Side-chain swaps in a minibinder against a Pelosinus XRE family regulator

The target is an XRE family transcriptional regulator from Pelosinus, possibly a single domain of the full protein.

Target sequence: MKQFGQNLQKLRTNNNMTQEDLGKLLNVSQSTIAYYESGKKQPSLETVVVIADYFRVSIDYLLDRIGSFINPALQTTGLSQENLDLLGRLNNLTDTDRKEIESYIQFKERSKK

Starting binder sequence: SPDNTPASVYLRIRVLAREAGPENPEFQDVVRRAREAVIRSKSSEELLRTLKELERELRRLIRQQ

A model of the two together, with the target as the first chain:
Amino acid sequence: MKQFGQNLQKLRTNNNMTQEDLGKLLNVSQSTIAYYESGKKQPSLETVVVIADYFRVSIDYLLDRIGSFINPALQTTGLSQENLDLLGRLNNLTDTDRKEIESYIQFKERSKK
Amino acid sequence: SPDNTPASVYLRIRVLAREAGPENPEFQDVVRRAREAVIRSKSSEELLRTLKELERELRRLIRQQ
């Protein structure tokens, strides 16, 4: 979805980062970042979590509350069905429950390391 | 491997700092330097090396408290 890409671009530029800088963090090319920002390519859920944590925003904010059905563009970009299913399940939760799940995901990922 | 990417090391730094003392100024200084390294490093490989050094520094600081 272009909304995710627009939110990513705003976060990046507001933090004085180039597409190349963000690519270094995510270990992808500058052009891949440009594709994310234009909506031509969708990142994995893992990549979304890193982006959200780096810019200190919720996954909900970054995904714009996961539109209607995880954003139709996300379905067409080759994200795994498992990741799409997870995003859809998150979209069906209340805002409060979704935020609790997000915090738990971040905690589990940090604690594994 | 996923454990040795810039993103993975960055997230470990964030978790370590939060769990050990989210308001500790020495831990927050390491977090700040980790964020700055993303902009200052010339490549993903250089970024990875810098982040690993910062992780080691943070672990040492945590052990000293």
């Amino acid at each position: 979805m272009k909304q995710f890409g627009q939110n990513l671009q705003k976060l990046r530029t507001n933090n004085n980062m180039t597409q190349e800088d963000l690519g270094k963090l995510l270990n992808v090319s500058q052009s891949t970042i440009a594709y994310y920002e234009s909506g031509k390519k969708q990142p994995s859920l893992e990549t979304v979590v890193v982006i959200a944590d780096y810019f200190r925003v919720s996954i909900d904010y970054l995904l714009d509350r996961i539109g209607s059905f995880i954003n139709p563009a996300l379905q067409t970009t080759g994200l795994s069905q498992e990741n799409l299913d997870l995003l859809g399940r998150l979209n069906n939760l209340t805002d409060t429950d979704r935020k609790e799940i997000e915090s738990y995901i971040q905690f589990k990922e940090r604690s594994k390391k | 491997s996923p454990d040795n990417t810039p993103a993975s090391v960055y997230l470990r730094i964030r978790v370590l700092a939060r769990e050990a003392g989210p308001e500790n100024p020495e831990f927050q200084d390491v977090v700040r330097r980790a964020r700055e390294a993303v902009i200052r490093s010339k490549s993903s490989e250089e970024l990875l090396r810098t982040l690993k050094e910062l992780e080691r520094e943070l672990r040492r600081l945590i052990r000293q408290q």

Every structure and outcome here comes from computational prediction, and none from an assay.

The first mutant carries p.Arg12Trp in helix 1 of the binder, where Arg12 has no steady contact with the target. It is classed as strongly reducing predicted affinity, so the starting binder remains the best design so far. Trp12 makes no steady contact either, and the interface offers no explanation. Trading a flexible, charged side chain for a large aromatic one may disturb the binder itself.

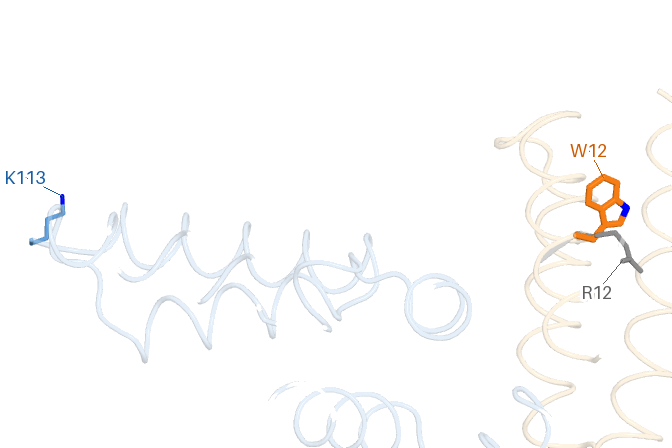
The p.Arg12Trp swap near target Lys113, with the old side chain in gray, the new one in orange and the target in blue. Throughout, dashed lines are the polar contacts of just the one model drawn; the description keeps to bonds found in a majority of the models.

In helix 3, p.Leu47Phe replaces a leucine that rests against target Lys24. Predicted affinity after this swap stands far below that of the best design so far. Phe47 lies against target Leu25 instead, and binder Val38 gives up target Leu25 and Tyr54 for Met17 and Asp21. The larger ring probably pushes its neighbors out of a better hydrophobic fit.

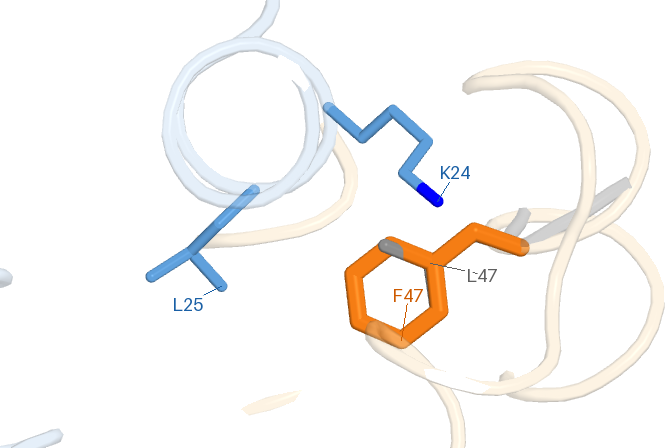
The p.Leu47Phe swap with target Lys24 and Leu25, the old binder overlaid on the new pose.

The next mutant, p.Arg12Pro, returns to the binder arginine that lacks a steady partner. Modelled binding goes down, and the swap is dropped. Pro12 has no steady contact, although binder Thr5 now meets target Asn27. Proline cannot donate the backbone hydrogen bond that the middle of a helix needs, so the cost may lie in the shape of helix 1.

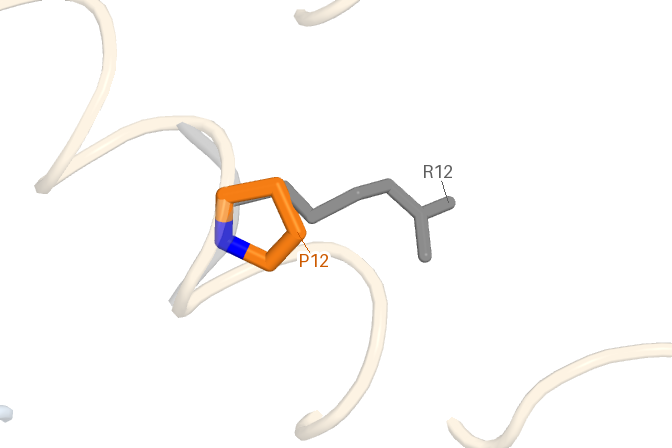
The p.Arg12Pro swap, the old binder overlaid on the new pose, with no target residue near enough to draw.

Binder Pro6, near the start of helix 1, sits against target Leu25, and p.Pro6Trp puts a much larger ring there. The mutant is classed as strongly affinity-reducing in the prediction. It cannot be placed reliably on the target, so its contacts are unknown. Proline suits the first turn of a helix and offers a compact nonpolar surface, and tryptophan may supply neither advantage.

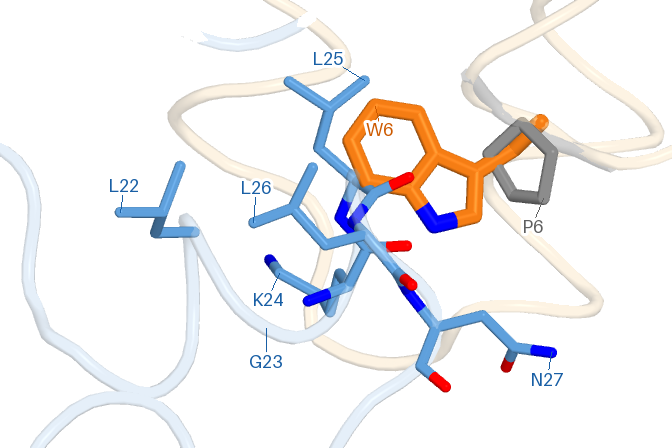
The p.Pro6Trp swap overlaid on the earlier pose, beside target residues Leu22 through Asn27.

One mutant combines p.Arg14Tyr and p.Val38Tyr. Binder Arg14, in helix 1, forms a salt bridge with target Asp53 while lying near the like-charged Arg56. Binder Val38, in helix 2, touches target Leu25 and Tyr54 and shares a backbone hydrogen bond with Lys24. Computed affinity falls far below that of the best design so far, and no dependable arrangement emerges. The added rings may crowd the interface, but their effects cannot be separated.

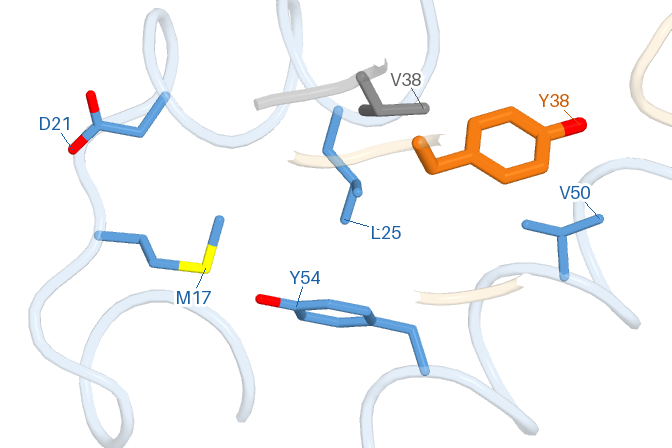
The p.Val38Tyr swap with target Met17, Asp21, Leu25, Val50 and Tyr54.

The p.Glu19Trp swap changes a helix 1 glutamate that has no regular partner on the target. Predicted binding is sharply down, and the position of the binder becomes uncertain. No lost contact accounts for this. As at position 12, a bulky hydrophobic group may be a poor substitute for a charged, helix-friendly residue.

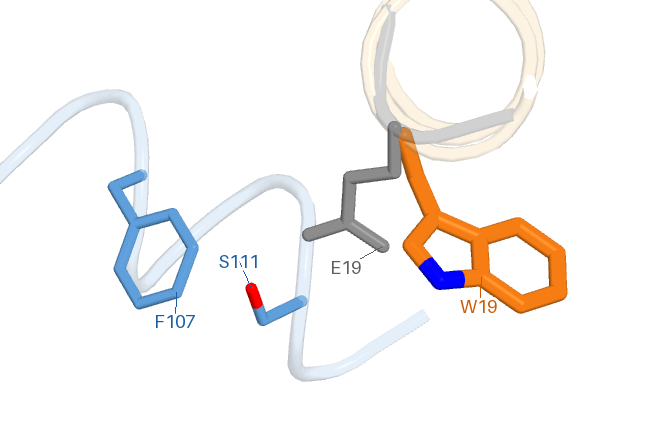
The p.Glu19Trp swap overlaid on the earlier pose, near target Phe107 and Ser111.

With p.Pro6Gly, the binder ring that touches target Leu25 is removed altogether. The prediction classes this mutant as strongly affinity-reducing and gives no trustworthy complex. Glycine offers no side chain to Leu25 and loosens the backbone. Since a larger and a smaller residue both fare badly, the particular shape and rigidity of proline seem to matter.

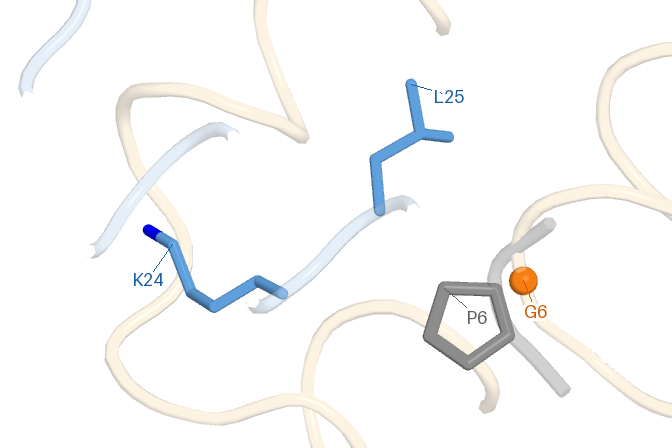
The p.Pro6Gly swap with target Lys24 and Leu25.

Next, p.Arg14His alone replaces the binder arginine that pairs with target Asp53. Expected affinity stands far below that of the best design so far, with no reliable placement. Histidine is shorter, stiffer and mostly uncharged at neutral pH. Its ring may be unable to match the reach of arginine or to settle comfortably beside Asp53.

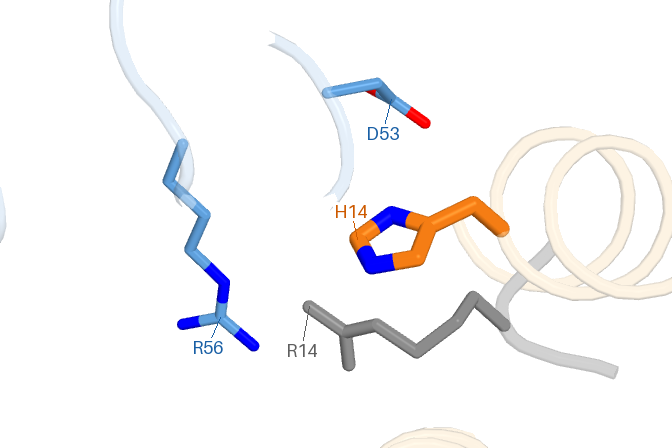
The p.Arg14His swap with target Asp53 and Arg56.

The p.Val38His swap alters the binder valine that lies against target Leu25 and Tyr54. Modelled binding drops steeply, and the docking is too uncertain to show new contacts. A polar ring is probably a poor match for a hydrophobic patch that accommodates a small branched side chain.

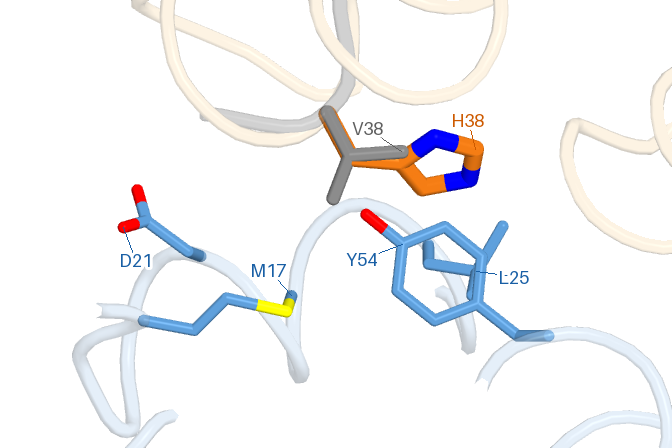
The p.Val38His swap overlaid on the earlier pose, with target Met17, Asp21, Leu25 and Tyr54.

Another mutant pairs p.Arg14His with p.Val38Ser, changing the binder's partner for target Asp53 and its valine against Leu25 and Tyr54. It is classed as greatly reducing predicted affinity, again without a dependable complex. Serine would cover less hydrophobic surface than valine, but His14 alone already causes a large loss, so the share due to Ser38 is unknown.

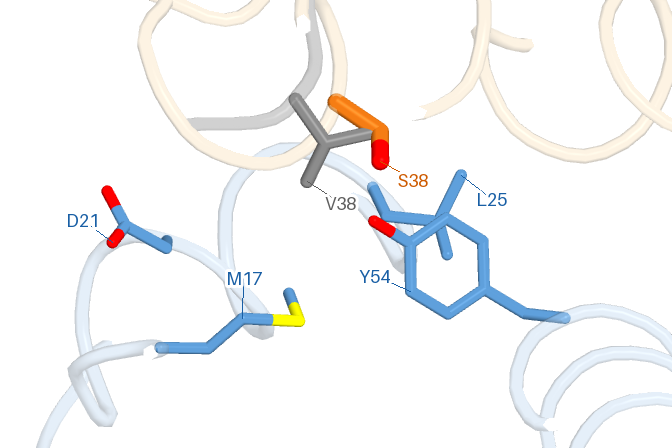
The p.Val38Ser swap overlaid on the earlier pose, with target Met17, Asp21, Leu25 and Tyr54.

In the loop after helix 2, p.Ser41Arg replaces a binder serine that shares a backbone hydrogen bond with target Lys24. Predicted affinity lies far below that of the best design so far, still the starting binder. The model cannot position this mutant with confidence. A long, positive side chain could repel Lys24 or distort the loop that holds it.

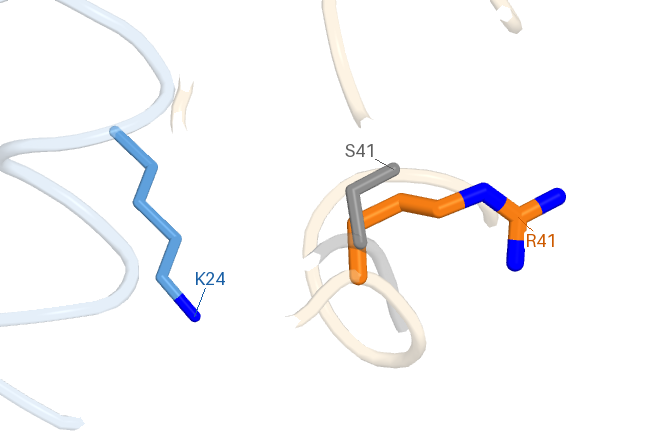
The p.Ser41Arg swap with target Lys24.

The p.Val15Thr swap exchanges a methyl group for a hydroxyl at a helix 1 position with no steady target contact. Predicted binding goes up, and this mutant becomes the best design so far. Thr15 has no steady contact either, so the interface does not explain the gain. A more polar residue of similar shape may simply suit this part of the binder.

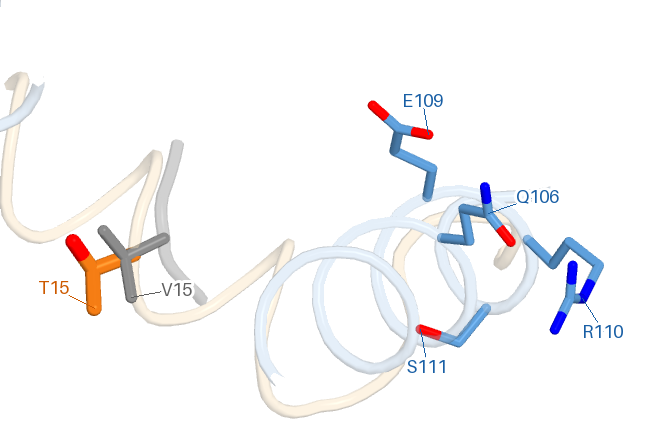
The p.Val15Thr swap near target Gln106, Glu109, Arg110 and Ser111.

On the Thr15 design, p.Ala7Val and p.Leu11Ala are made together in helix 1. Binder Ala7 touches target Val50 and forms a backbone-to-backbone hydrogen bond with Leu25, while binder Leu11 lies against target Val50 and Asp53. The pair is classed as affinity-reducing in the model and is not kept. Val7 retains the hydrogen bond and contacts Leu25, Leu26 and Val50, and binder Arg35 gains a hydrogen bond to target Asn15. Ala11, however, only grazes Asp53. Losing leucine's cover of Val50 may outweigh the gains, though neither swap is tested alone.

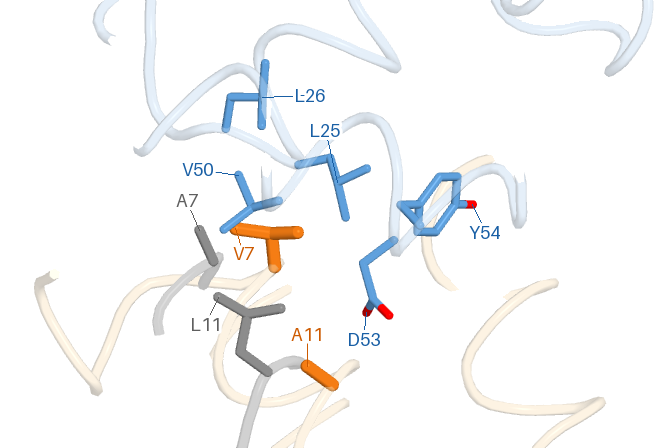
The p.Ala7Val and p.Leu11Ala swaps with target Leu25, Leu26, Val50, Asp53 and Tyr54.

The p.Ala7Pro swap changes the same alanine, with its hydrogen bond to target Leu25 and its contact with Val50. Computed affinity stands about level with that of the best design so far, which is unchanged. Pro7 meets target Leu26, Asn27 and Val50, and binder Pro6 reaches Asn27. The backbone bond to Leu25 disappears, as does the bond from binder Ser44 to the backbone of target Lys24. The extra packing appears to offset the lost hydrogen bonds.

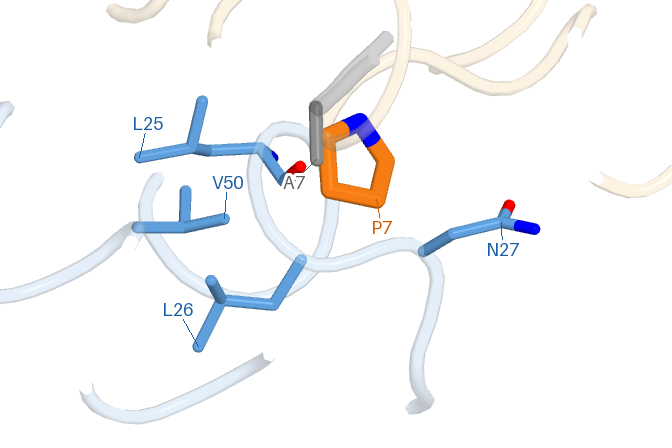
The p.Ala7Pro swap with target Leu25, Leu26, Asn27 and Val50.

The following mutant joins p.Ala7Pro to p.Ile39Pro. Besides the alanine beside target Leu25 and Val50, it replaces a helix 2 isoleucine that touches target Met17. Modelled binding is up, and both prolines join Thr15 in the best design so far. Pro7 and Pro6 make the contacts just described, binder Leu11 gains target Val49, and Pro39 only brushes target Asp21, Lys24 and Tyr54. Because p.Ala7Pro alone is neutral, the gain seems to need Pro39, by itself or together with Pro7. It may reshape the end of helix 2 so that other residues sit better.

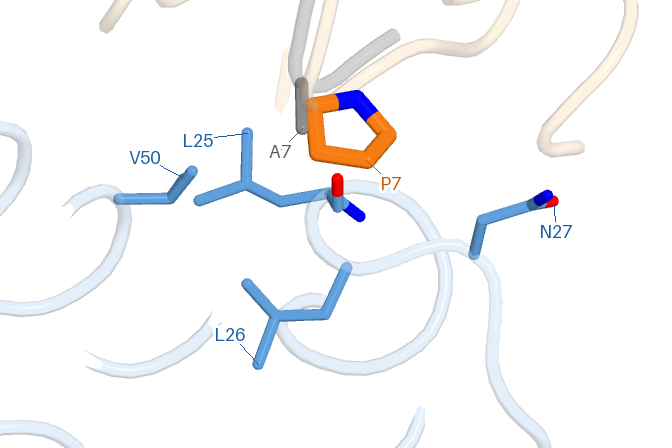
The p.Ala7Pro swap of the paired mutant, with target Leu25, Leu26, Asn27 and Val50.

Binder Pro6 now lies against both Leu25 and Asn27 of the target, and p.Pro6Lys replaces it. The mutant is classed as strongly reducing predicted affinity and is set aside. Lys6 touches target Lys24 and hydrogen bonds to Asn27, but it leaves Leu25. The new bond probably cannot repay the loss of a rigid nonpolar contact, especially with like charges brought together.

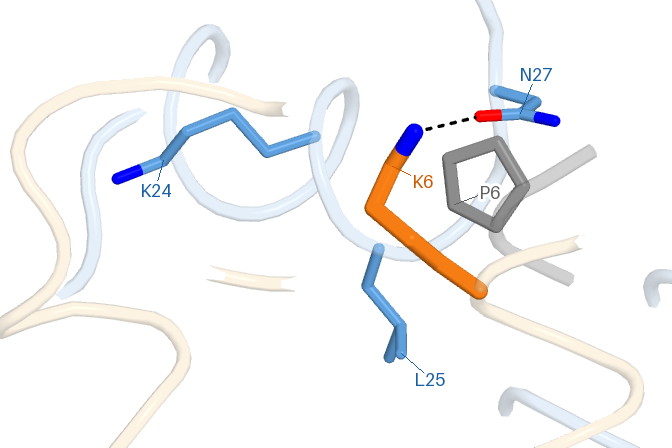
The p.Pro6Lys swap with target Lys24, Leu25 and Asn27.

The swaps p.Pro6Leu and p.Arg35Ala come next, as a pair. Pro6 touches target Leu25 and Asn27, while binder Arg35, in helix 2, lies against target Tyr54 and hydrogen bonds with it, close to the like-charged Arg56. Expected affinity is far below that of the best design so far, and no reliable complex results. Alanine cannot reproduce arginine's reach along Tyr54, but every other replacement of Pro6 is also costly, so either swap could be responsible.

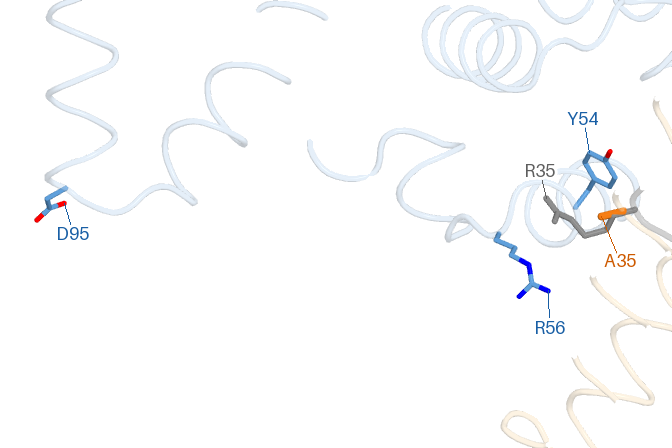
The p.Arg35Ala swap with target Tyr54, Arg56 and Asp95.

In the loop before helix 3, p.Ser43Asp replaces a binder serine that makes only glancing contact with target Lys24. Predicted binding is essentially flat, and the serine stays. Asp43 is just as marginal a neighbor of Lys24. The opposite charges apparently do not meet closely enough to help.

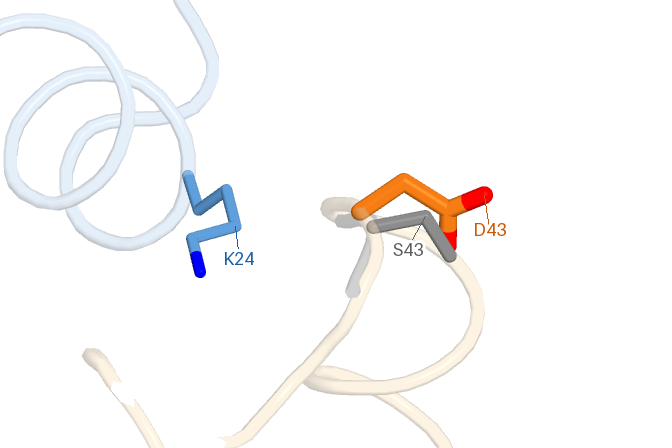
The p.Ser43Asp swap with target Lys24.

The p.Arg14Ser swap shortens the binder arginine that lies against target Asp53 and forms a salt bridge with it, near Arg56. The mutant is classed as affinity-enhancing in the prediction and becomes the best design so far. The binder shifts on the target, Ser14 hydrogen bonds to Asp53, and binder Tyr10 now touches and hydrogen bonds to Asp53 too. Serine likely relieves repulsion from Arg56 and leaves room for this adjustment. Histidine, tried on the starting binder, also removes the charge but fares badly, which suggests that small size matters as well.

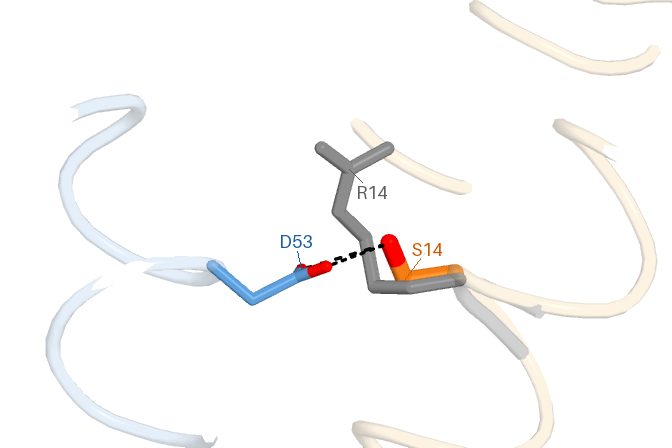
The p.Arg14Ser swap with target Asp53, the old binder overlaid on the new pose.

The best design overall carries p.Ala7Pro, p.Arg14Ser, p.Val15Thr and p.Ile39Pro. It is predicted to bind far better than the starting binder, and its interface is modelled with confidence.

Final binder sequence: SPDNTPPSVYLRISTLAREAGPENPEFQDVVRRAREAVPRSKSSEELLRTLKELERELRRLIRQQ

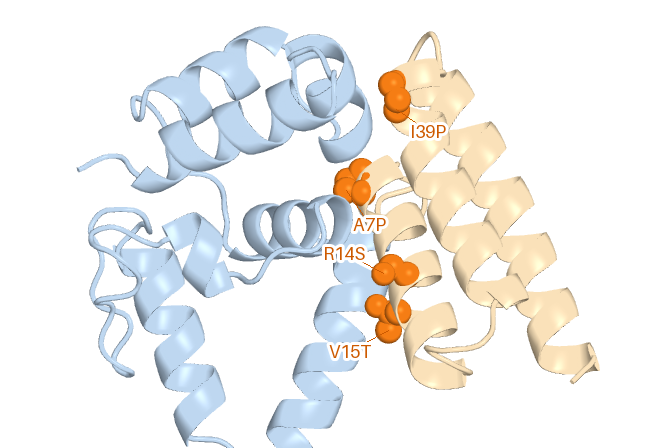
The final complex, with the target in pale blue, the binder in pale orange and the side chains that differ from the start as orange spheres.

The predictions favor a binder that covers the target's Leu25, Val50 and Tyr54 with closely fitting, largely nonpolar side chains. In helix 1, that means proline at position 6 against Leu25 and Asn27, Tyr10 against Leu25 and Tyr54, and a leucine at position 11 long enough to reach Val49 and Val50. Position 7 accepts alanine or proline. From the other helices, compact Val38 sits among target Met17, Asp21, Leu25 and Tyr54, Arg35 hydrogen bonds with Tyr54, and Leu47 rests against Lys24, which also has backbone hydrogen bonds with binder Val38 and Ser41.

Target Asp53 appears best served by polar partners that keep positive charge away from Arg56. In the final model these are the hydroxyls of binder Ser14 and Tyr10, along with a salt bridge from Arg18. Thr15 and, alongside Pro7, Pro39 are also favored, though direct contacts explain little of their benefit.

The predictions argue against replacing Pro6, putting rings at positions 14, 38 or 47, and adding positive side chains beside target Lys24. They also disfavor tryptophan at positions 12 and 19 and proline at position 12, even though these sites make no steady contact with the target.